Fitting an antibody Fv to a NifU family protein

The starting design is an antibody Fv that sits on a mostly helical face of its target, a NifU family protein from a Candidatus Bathyarchaeota archaeon. All structures and outcomes here are a structural model's predictions, plausible but unmeasured.

Target: MYERVRRVLDEKVTPLLRAEGGFIKLIDVSEDGRVLVEMGGACAGCPFKQLTIKGFVERLVKQEVPEVREVQVLA

Starting design: VH: EVQLVESGGGLVQPGGSLRLSCAASGYTFSNYMMHWVRQAPGKGLEWIGGINPSDGTTIFSPKFKGRFTISADTSKNTAYLQMNSLRAEDTAVYYCARSQVLFMLAYWGQGTLVTVSS VL: DIQMTQSPSSLSASVGDRVTITCRASSSVNDIILHWYQQKPGKAPKLLIYSADNLASGVPSRFSGSRSGTDFTLTISSLQPEDFATYYCQQLNVLTLVPTFGQGTKVEIK

Predicted structure:
Amino acid sequence: MYERVRRVLDEKVTPLLRAEGGFIKLIDVSEDGRVLVEMGGACAGCPFKQLTIKGFVERLVKQEVPEVREVQVLA
Amino acid sequence: EVQLVESGGGLVQPGGSLRLSCAASGYTFSNYMMHWVRQAPGKGLEWIGGINPSDGTTIFSPKFKGRFTISADTSKNTAYLQMNSLRAEDTAVYYCARSQVLFMLAYWGQGTLVTVSS
Amino acid sequence: DIQMTQSPSSLSASVGDRVTITCRASSSVNDIILHWYQQKPGKAPKLLIYSADNLASGVPSRFSGSRSGTDFTLTISSLQPEDFATYYCQQLNVLTLVPTFGQGTKVEIK
Repeated sequence: MYERVRRVLDEKVTPLLRAEGGFIKLIDVSEDGRVLVEMGGACAGCPFKQLTIKGFVERLVKQEVPEVREVQVLA
Repeated sequence: EVQLVESGGGLVQPGGSLRLSCAASGYTFSNYMMHWVRQAPGKGLEWIGGINPSDGTTIFSPKFKGRFTISADTSKNTAYLQMNSLRAEDTAVYYCARSQVLFMLAYWGQGTLVTVSS
Repeated sequence: DIQMTQSPSSLSASVGDRVTITCRASSSVNDIILHWYQQKPGKAPKLLIYSADNLASGVPSRFSGSRSGTDFTLTISSLQPEDFATYYCQQLNVLTLVPTFGQGTKVEIK
């Protein structure tokens, strides 16, 4: 599960975030399908992390890796 | 308050060149992409390209690559659209817009009219 | 490159009507982010909905968005006088990073 989630993030999320000056890093994938990521970059304290996660990243990861239940970002 | 103000529009002959400016204020200029979008009279919106001001990286619609260039001057909080080899079909209102995330264009300038007429 | 077909190109409606506007992607891919904009004559576009179904700040709750496969829908549940405008979708393909707009839908008073 971890490697499949990492591949989705690297191939389909990171290019967009880099264009906007940001990054995403996979921290952990639990056996029950909870994914933990770190996000930051030019807008490190930006309130838009949750918008990106819930508006895009979580939907994409769940579609590509159906075992995933949710994606959370470090505070 | 975020404000974007375009300038540099006007009348130009076919084959000519024009540089548009987008003066930005109310935020940290280098933290967000700036985009150029145009709209021909009575027509829809057309994305031209964007720039990340922190490193100068640009992305273009394939339609405009080669004729138009985008640059930014972080010391002046200003983005530029250089348009070359202008044609009548380039007649439009040109907007700059700042994206927040996911290329959502949350802030727009008032637009500047470019008329290409022989 | 992904083409967006927006429909209808125009519609006439009365205050209080439910209005539905659709954008359809030419490709059945998971890699599309879609936003909706409202534009009134002589003014710049205004963001309404981001990422298919999220309401932008300050946008009335009568606006909503949804996605079913490659079909994205903007709905105005009860049309108000200030809603007569042209509406555009904007897609972003996350693999190419080249956004495109739909052709627009003009909502006119009946």

H: and L: mark the binder's heavy and light chains, each numbered sequentially, and unprefixed residues are the target's. In CDR-H3, H:L102 and H:F103 hydrogen-bond to E20 through their backbones, near the hydrophobic L16 and F56. The light chain adds further packing and salt bridges to K12 and R59.

H:Y32 grazes C43 and F48, L:V94 rests against K12 and F56, and L:L97 against L16. Does H:Y32->R + L:V94->Y + L:L97->Y leave affinity intact?

Result: No, predicted affinity drops sharply, and the starting design stays. No reliable pose emerges; the tyrosines may crowd CDR-L3.

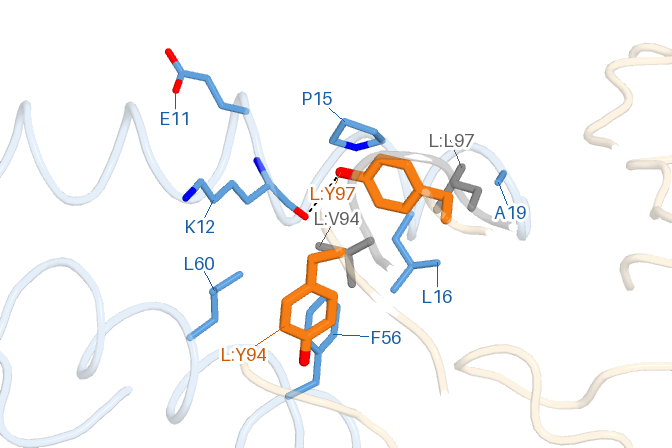
L:V94->Y + L:L97->Y near K12, L16 and F56, with old side chains gray, new ones orange and target residues blue. These views use one predicted model apiece and draw its polar contacts as dashes; the text goes by what most predictions agree on, which may be fewer bonds.

H:F103 covers L16, A19 and E20, L:D31 pairs with K12, and L:S51 hydrogen-bonds to the G55 backbone. Give me a call on H:F103->Q + L:D31->I + L:S51->N: keep, cut, or indifferent?

Result: Cut; modelled binding is far worse and the pose uncertain. Losing both an aromatic ring and a salt bridge is a plausible cause.

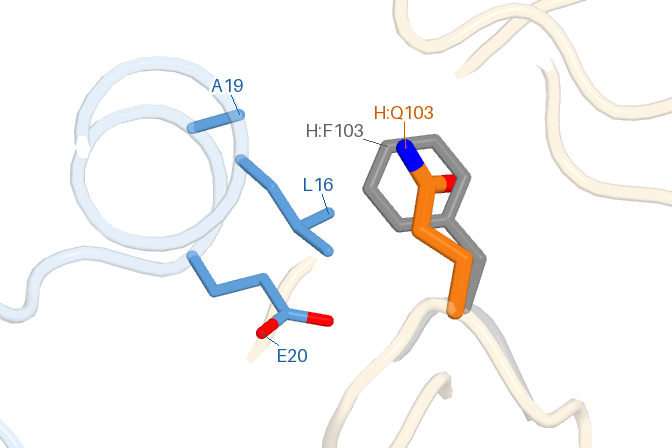
H:F103->Q, overlaid on the earlier pose beside L16, A19 and E20.

H:S99 brushes E20, L:N30 meets Q63, and L:L97 lies on L16. Does H:S99->T + L:N30->D + L:L97->W leave binding unchanged?

Result: No, predicted binding falls steeply, with no dependable pose. Tryptophan may be too large, and aspartate may add unwelcome charge near E64.

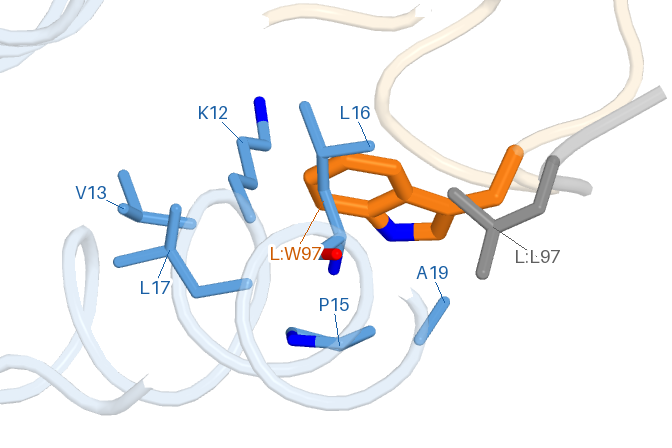
L:L97->W, overlaid on the earlier pose near P15, L16 and A19.

H:V101 contacts F48, H:L102 sits against T52 and F56, and L:D53 pairs with R59. Does affinity survive H:V101->A + H:L102->S + L:D53->E?

Result: No, computed affinity is far lower. The pose is unresolved, but shrinking neighbouring hydrophobic side chains probably strips away central packing.

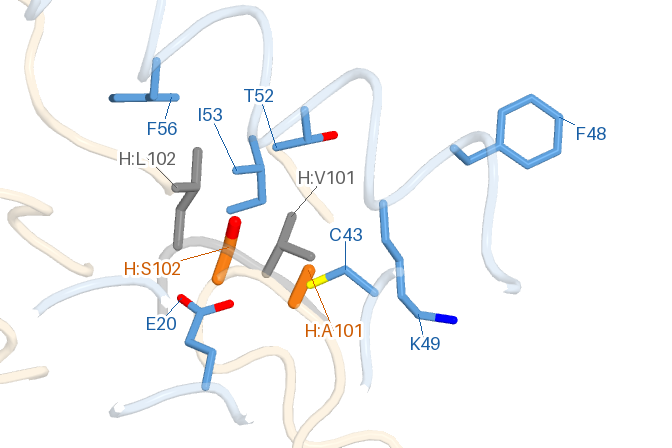
H:V101->A + H:L102->S with F48, T52 and F56.

Now take just H:L102, on T52 and F56, and H:F103, on L16, A19 and E20. Keep, cut, or indifferent for H:L102->V + H:F103->Y?

Result: Cut; predicted binding worsens greatly, leaving no trustworthy pose. Both substitutions look conservative, which suggests a fit with little tolerance for shorter reach, an added hydroxyl, or both.

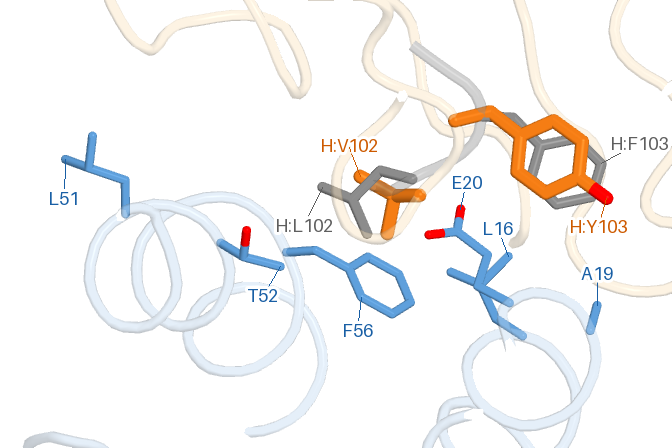
H:L102->V + H:F103->Y among L16, E20, T52 and F56.

H:N31 touches A42, H:Q100 leans on F48, and L:N54 skims G55. Is binding unchanged by H:N31->W + H:Q100->F + L:N54->H?

Result: No, modelled binding goes down. H:W31 forms a backbone hydrogen bond with A44, H:F100 reaches F48 and L51, and L:H54 grazes K54 and G55. These contacts do not explain the loss.

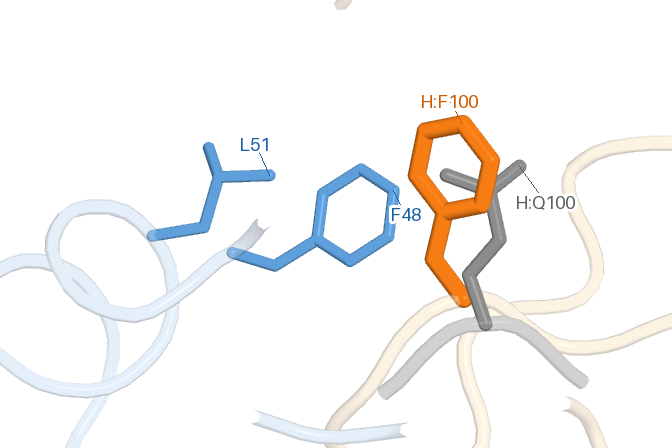
H:Q100->F beside F48 and L51.

H:N52 hydrogen-bonds to the A19 backbone, L:A52 just reaches R59, and L:L92 contacts L16. Does H:N52->L + L:A52->V + L:L92->I preserve affinity?

Result: No, predicted affinity plunges, and the mutant cannot be placed reliably. Leucine's side chain cannot supply the hydrogen bond to A19, which may contribute.

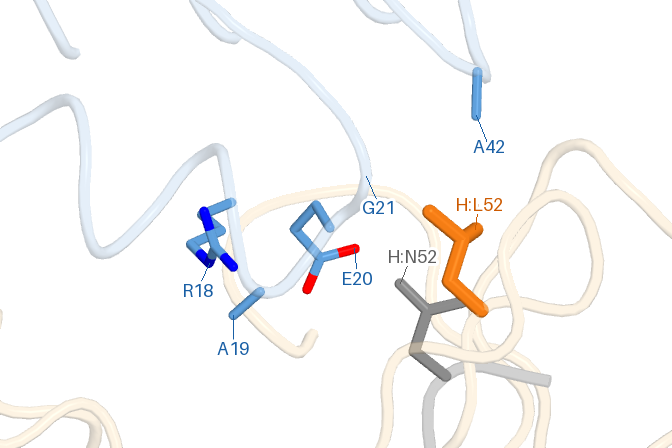
H:N52->L near R18, A19 and E20.

L:A52 lightly touches R59, as L:L95 does E11 and K12. Your call on L:A52->V + L:L95->F: keep, cut, or indifferent?

Result: Cut; computed binding worsens. L:F95 settles against K12, while L:V52 holds no lasting contact. The cause is unclear from the contacts.

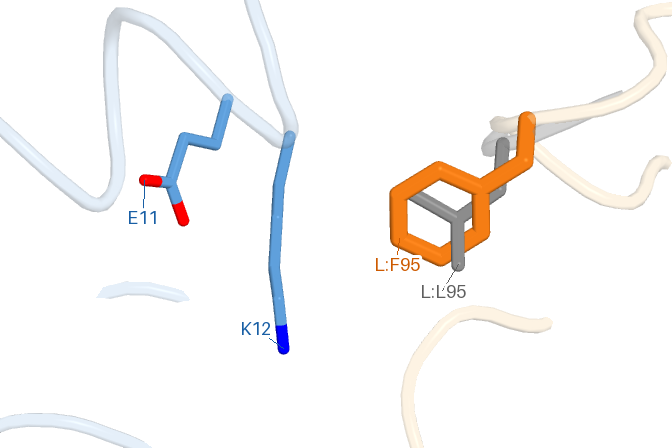
L:L95->F beside E11 and K12.

H:F103 spans L16, A19 and E20, and the framework residue L:Y50 rests on the target's L51. Does H:F103->Y + L:Y50->R leave binding unchanged?

Result: No, predicted binding is far weaker, without a convincing pose. Both substitutions bring more polarity to hydrophobic contacts, so either could be responsible.

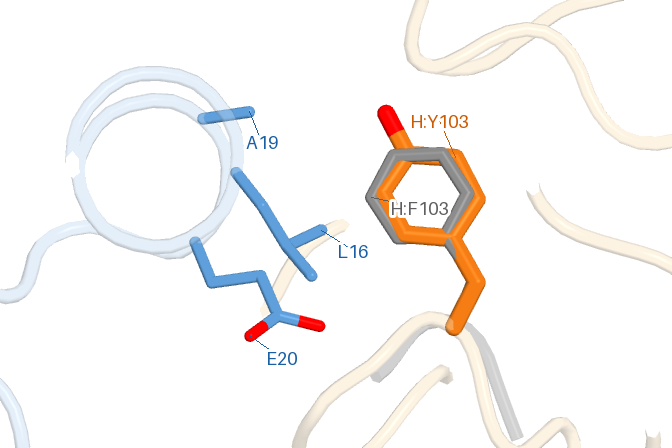
H:F103->Y, overlaid on the earlier pose with L16, A19 and E20.

L:I33 lies against F56 and L:L97 against L16. Does swapping isomers, L:I33->L + L:L97->I, leave affinity intact?

Result: No, modelled affinity drops. Both contacts persist and L:I97 adds P15, but H:N52 loses its hydrogen bond to A19. Altered branching may shift how the whole Fv sits.

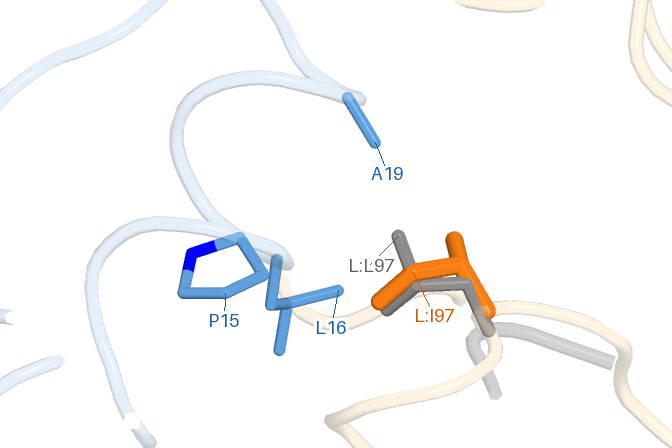
L:L97->I with P15, L16 and A19.

H:N52 bonds to A19, H:F103 covers L16, A19 and E20, and L:N30 touches Q63. Keep, cut, or indifferent for H:N52->E + H:F103->R + L:N30->S?

Result: Cut; predicted binding is much worse, with no settled pose. Arginine probably suits the L16 patch poorly, and glutamate may repel E20.

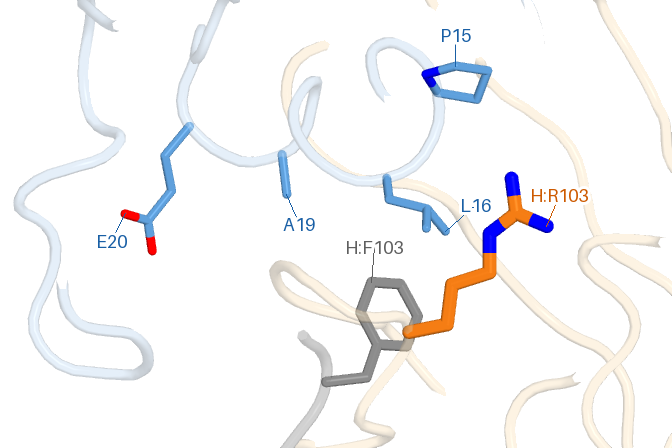
H:F103->R near P15, L16, A19 and E20.

H:S99 skims E20, H:Q100 contacts F48, and L:A52 brushes R59. Does binding stay level with H:S99->P + H:Q100->H + L:A52->V?

Result: No, computed binding falls a long way. The pose is uncertain, though proline could distort the CDR-H3 backbone.

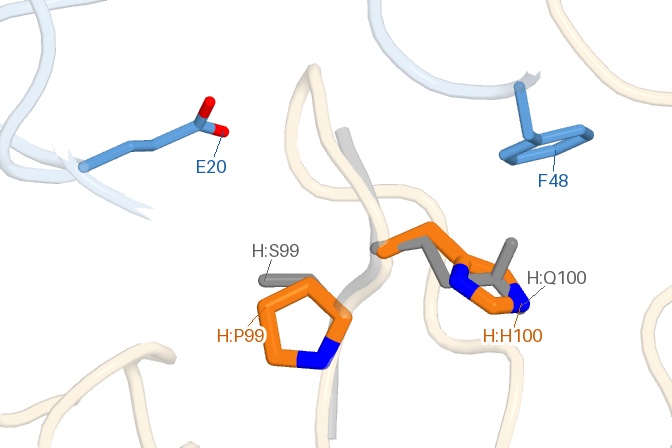
H:S99->P + H:Q100->H with E20 and F48.

H:M33 rests on E20, L:N54 grazes G55, and L:V94 meets K12 and F56. Does H:M33->S + L:N54->R + L:V94->E leave affinity intact?

Result: No, predicted affinity drops heavily, and no clear pose forms. Glutamate might pair with K12, but burying it beside F56 is probably costly, as may be losing methionine's packing.

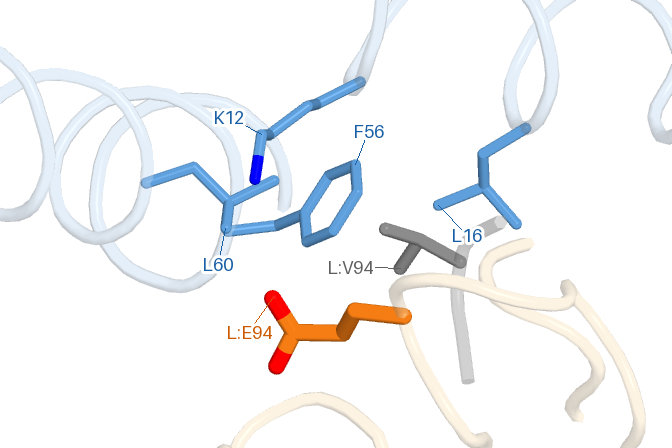
L:V94->E among K12, L16, F56 and L60.

H:N52 and L:S51 hydrogen-bond to the backbones of A19 and G55 respectively, and L:N30 meets Q63. Call H:N52->V + L:N30->H + L:S51->L: keep, cut, or indifferent?

Result: Cut; modelled binding worsens. H:V52 contacts A19, L:L51 contacts the target's L51 and G55, and L:H30 adds a backbone hydrogen bond to Q63. Elsewhere H:L102 gains L16 and L:R67 gains R59, while L:D31 loses its packing against K12. The new contacts may not repay the lost ones.

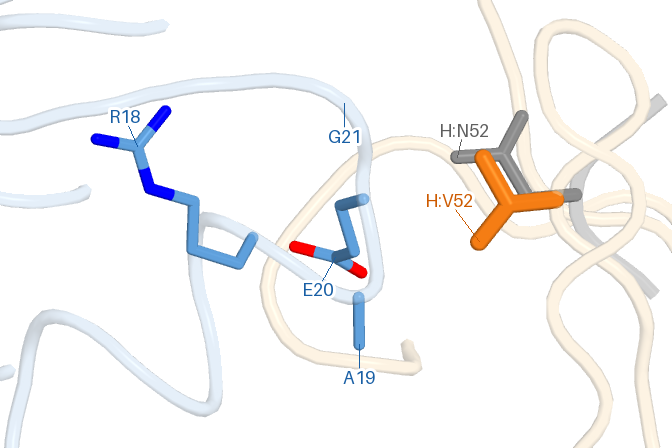
H:N52->V beside R18, A19, E20 and G21.

H:L102 presses on T52 and F56, and L:L97 on L16. Does H:L102->G + L:L97->V leave binding unchanged?

Result: No, predicted binding goes far down, with no reliable pose. Both leucines shrink, and glycine may also loosen CDR-H3. The starting design remains the best design so far.

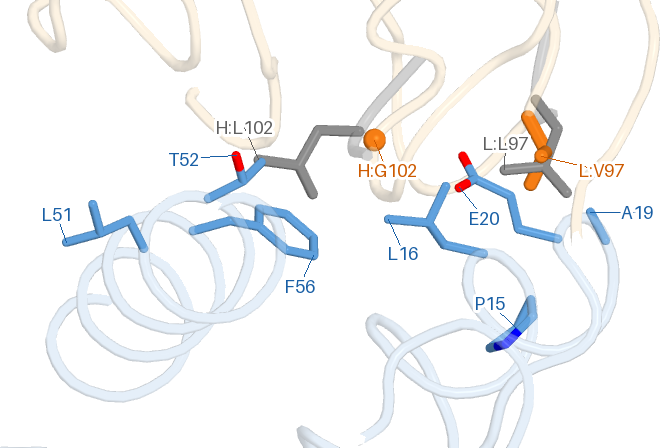
H:L102->G + L:L97->V with L16, T52 and F56.

In CDR-L2, L:S51 hydrogen-bonds to G55 and L:A52 grazes R59. Does L:S51->L + L:A52->V leave affinity where it is?

Result: No, predicted affinity actually increases greatly, making this the best design so far. L:L51 lies against the target's L51 and G55 and makes a backbone hydrogen bond to R59, which L:V52 still only brushes. H:L102 gains L16, while H:F103 loses A19. Each substitution also appears in losing mutants, so context seems to matter; together they may reseat the loop.

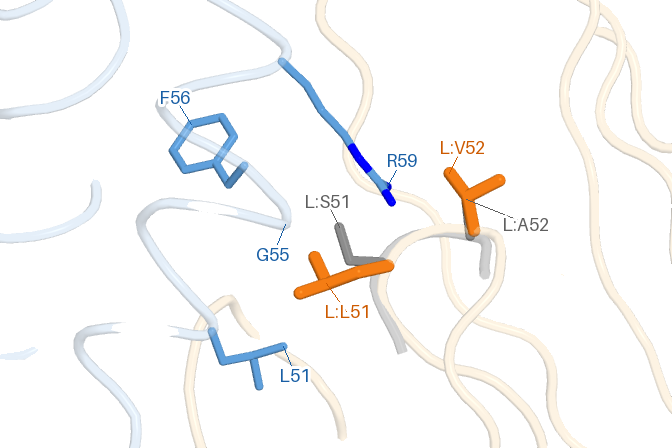
L:S51->L + L:A52->V near the target's L51, G55, F56 and R59.

In that design, L:L51 touches the target's L51, G55 and R59, while H:D55 and L:P99 have no lasting target contact. Keep, cut, or indifferent for H:D55->S + L:L51->S + L:P99->V?

Result: Keep; modelled binding improves, and all three carry forward. The restored L:S51 retains the backbone bond to R59, so leucine is not required for it. H:Y32 and H:V101 gain K49 and H:M33 gains A19, while L:Y50 leaves the target's L51. The benefit may be indirect, and no single substitution can be credited.

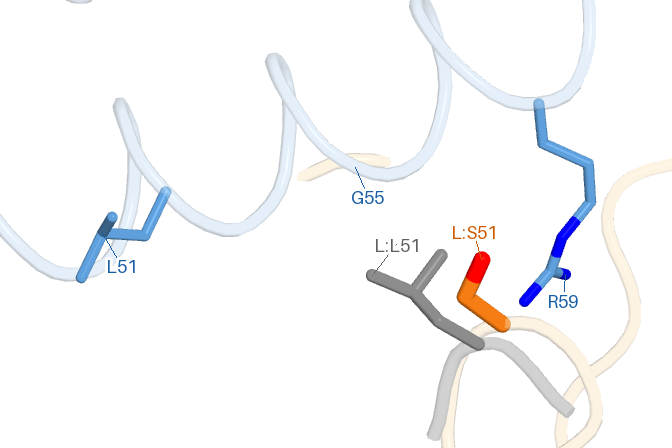
L:L51->S beside the target's L51, G55 and R59.

This mutant is the best overall, predicted to bind far better than the start and with a confidently modelled interface. Its net changes are H:D55->S + L:A52->V + L:P99->V.

Final design: VH: EVQLVESGGGLVQPGGSLRLSCAASGYTFSNYMMHWVRQAPGKGLEWIGGINPSSGTTIFSPKFKGRFTISADTSKNTAYLQMNSLRAEDTAVYYCARSQVLFMLAYWGQGTLVTVSS VL: DIQMTQSPSSLSASVGDRVTITCRASSSVNDIILHWYQQKPGKAPKLLIYSVDNLASGVPSRFSGSRSGTDFTLTISSLQPEDFATYYCQQLNVLTLVVTFGQGTKVEIK

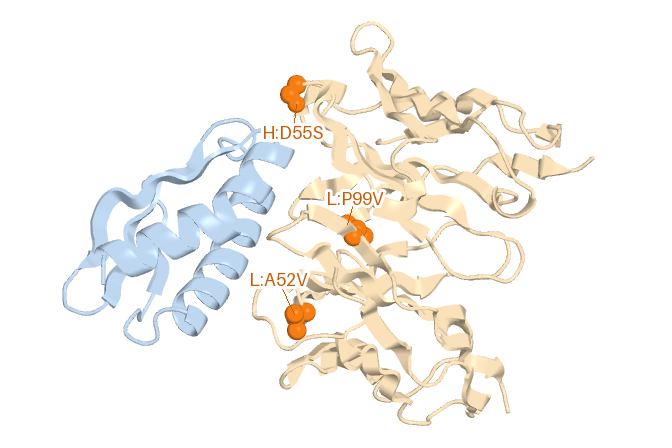
The final complex, with the target pale blue, the binder pale orange and side chains that differ from the start as orange spheres.

What does this target want? The predictions favor a hydrophobic CDR-H3: H:V101 against F48, K49, T52 and I53, H:L102 against L16, T52 and F56, and H:F103 over L16 and A19, with the backbone bonded to E20. Around it they favor aliphatic side chains, L:I33 and L:V94 on F56 and L:L92 and L:L97 on L16. The preferred polar partners are H:N52 for A19, L:D31 for K12, and both L:D53 and the L:S51 backbone for R59, with valine alongside at L:52.

They disfavor mutants that shrink H:L102, make H:F103 more polar, put aromatic bulk at L:94 or L:97, or bring charge onto the hydrophobic contacts. Because the substitutions come in groups, each of these preferences remains an inference.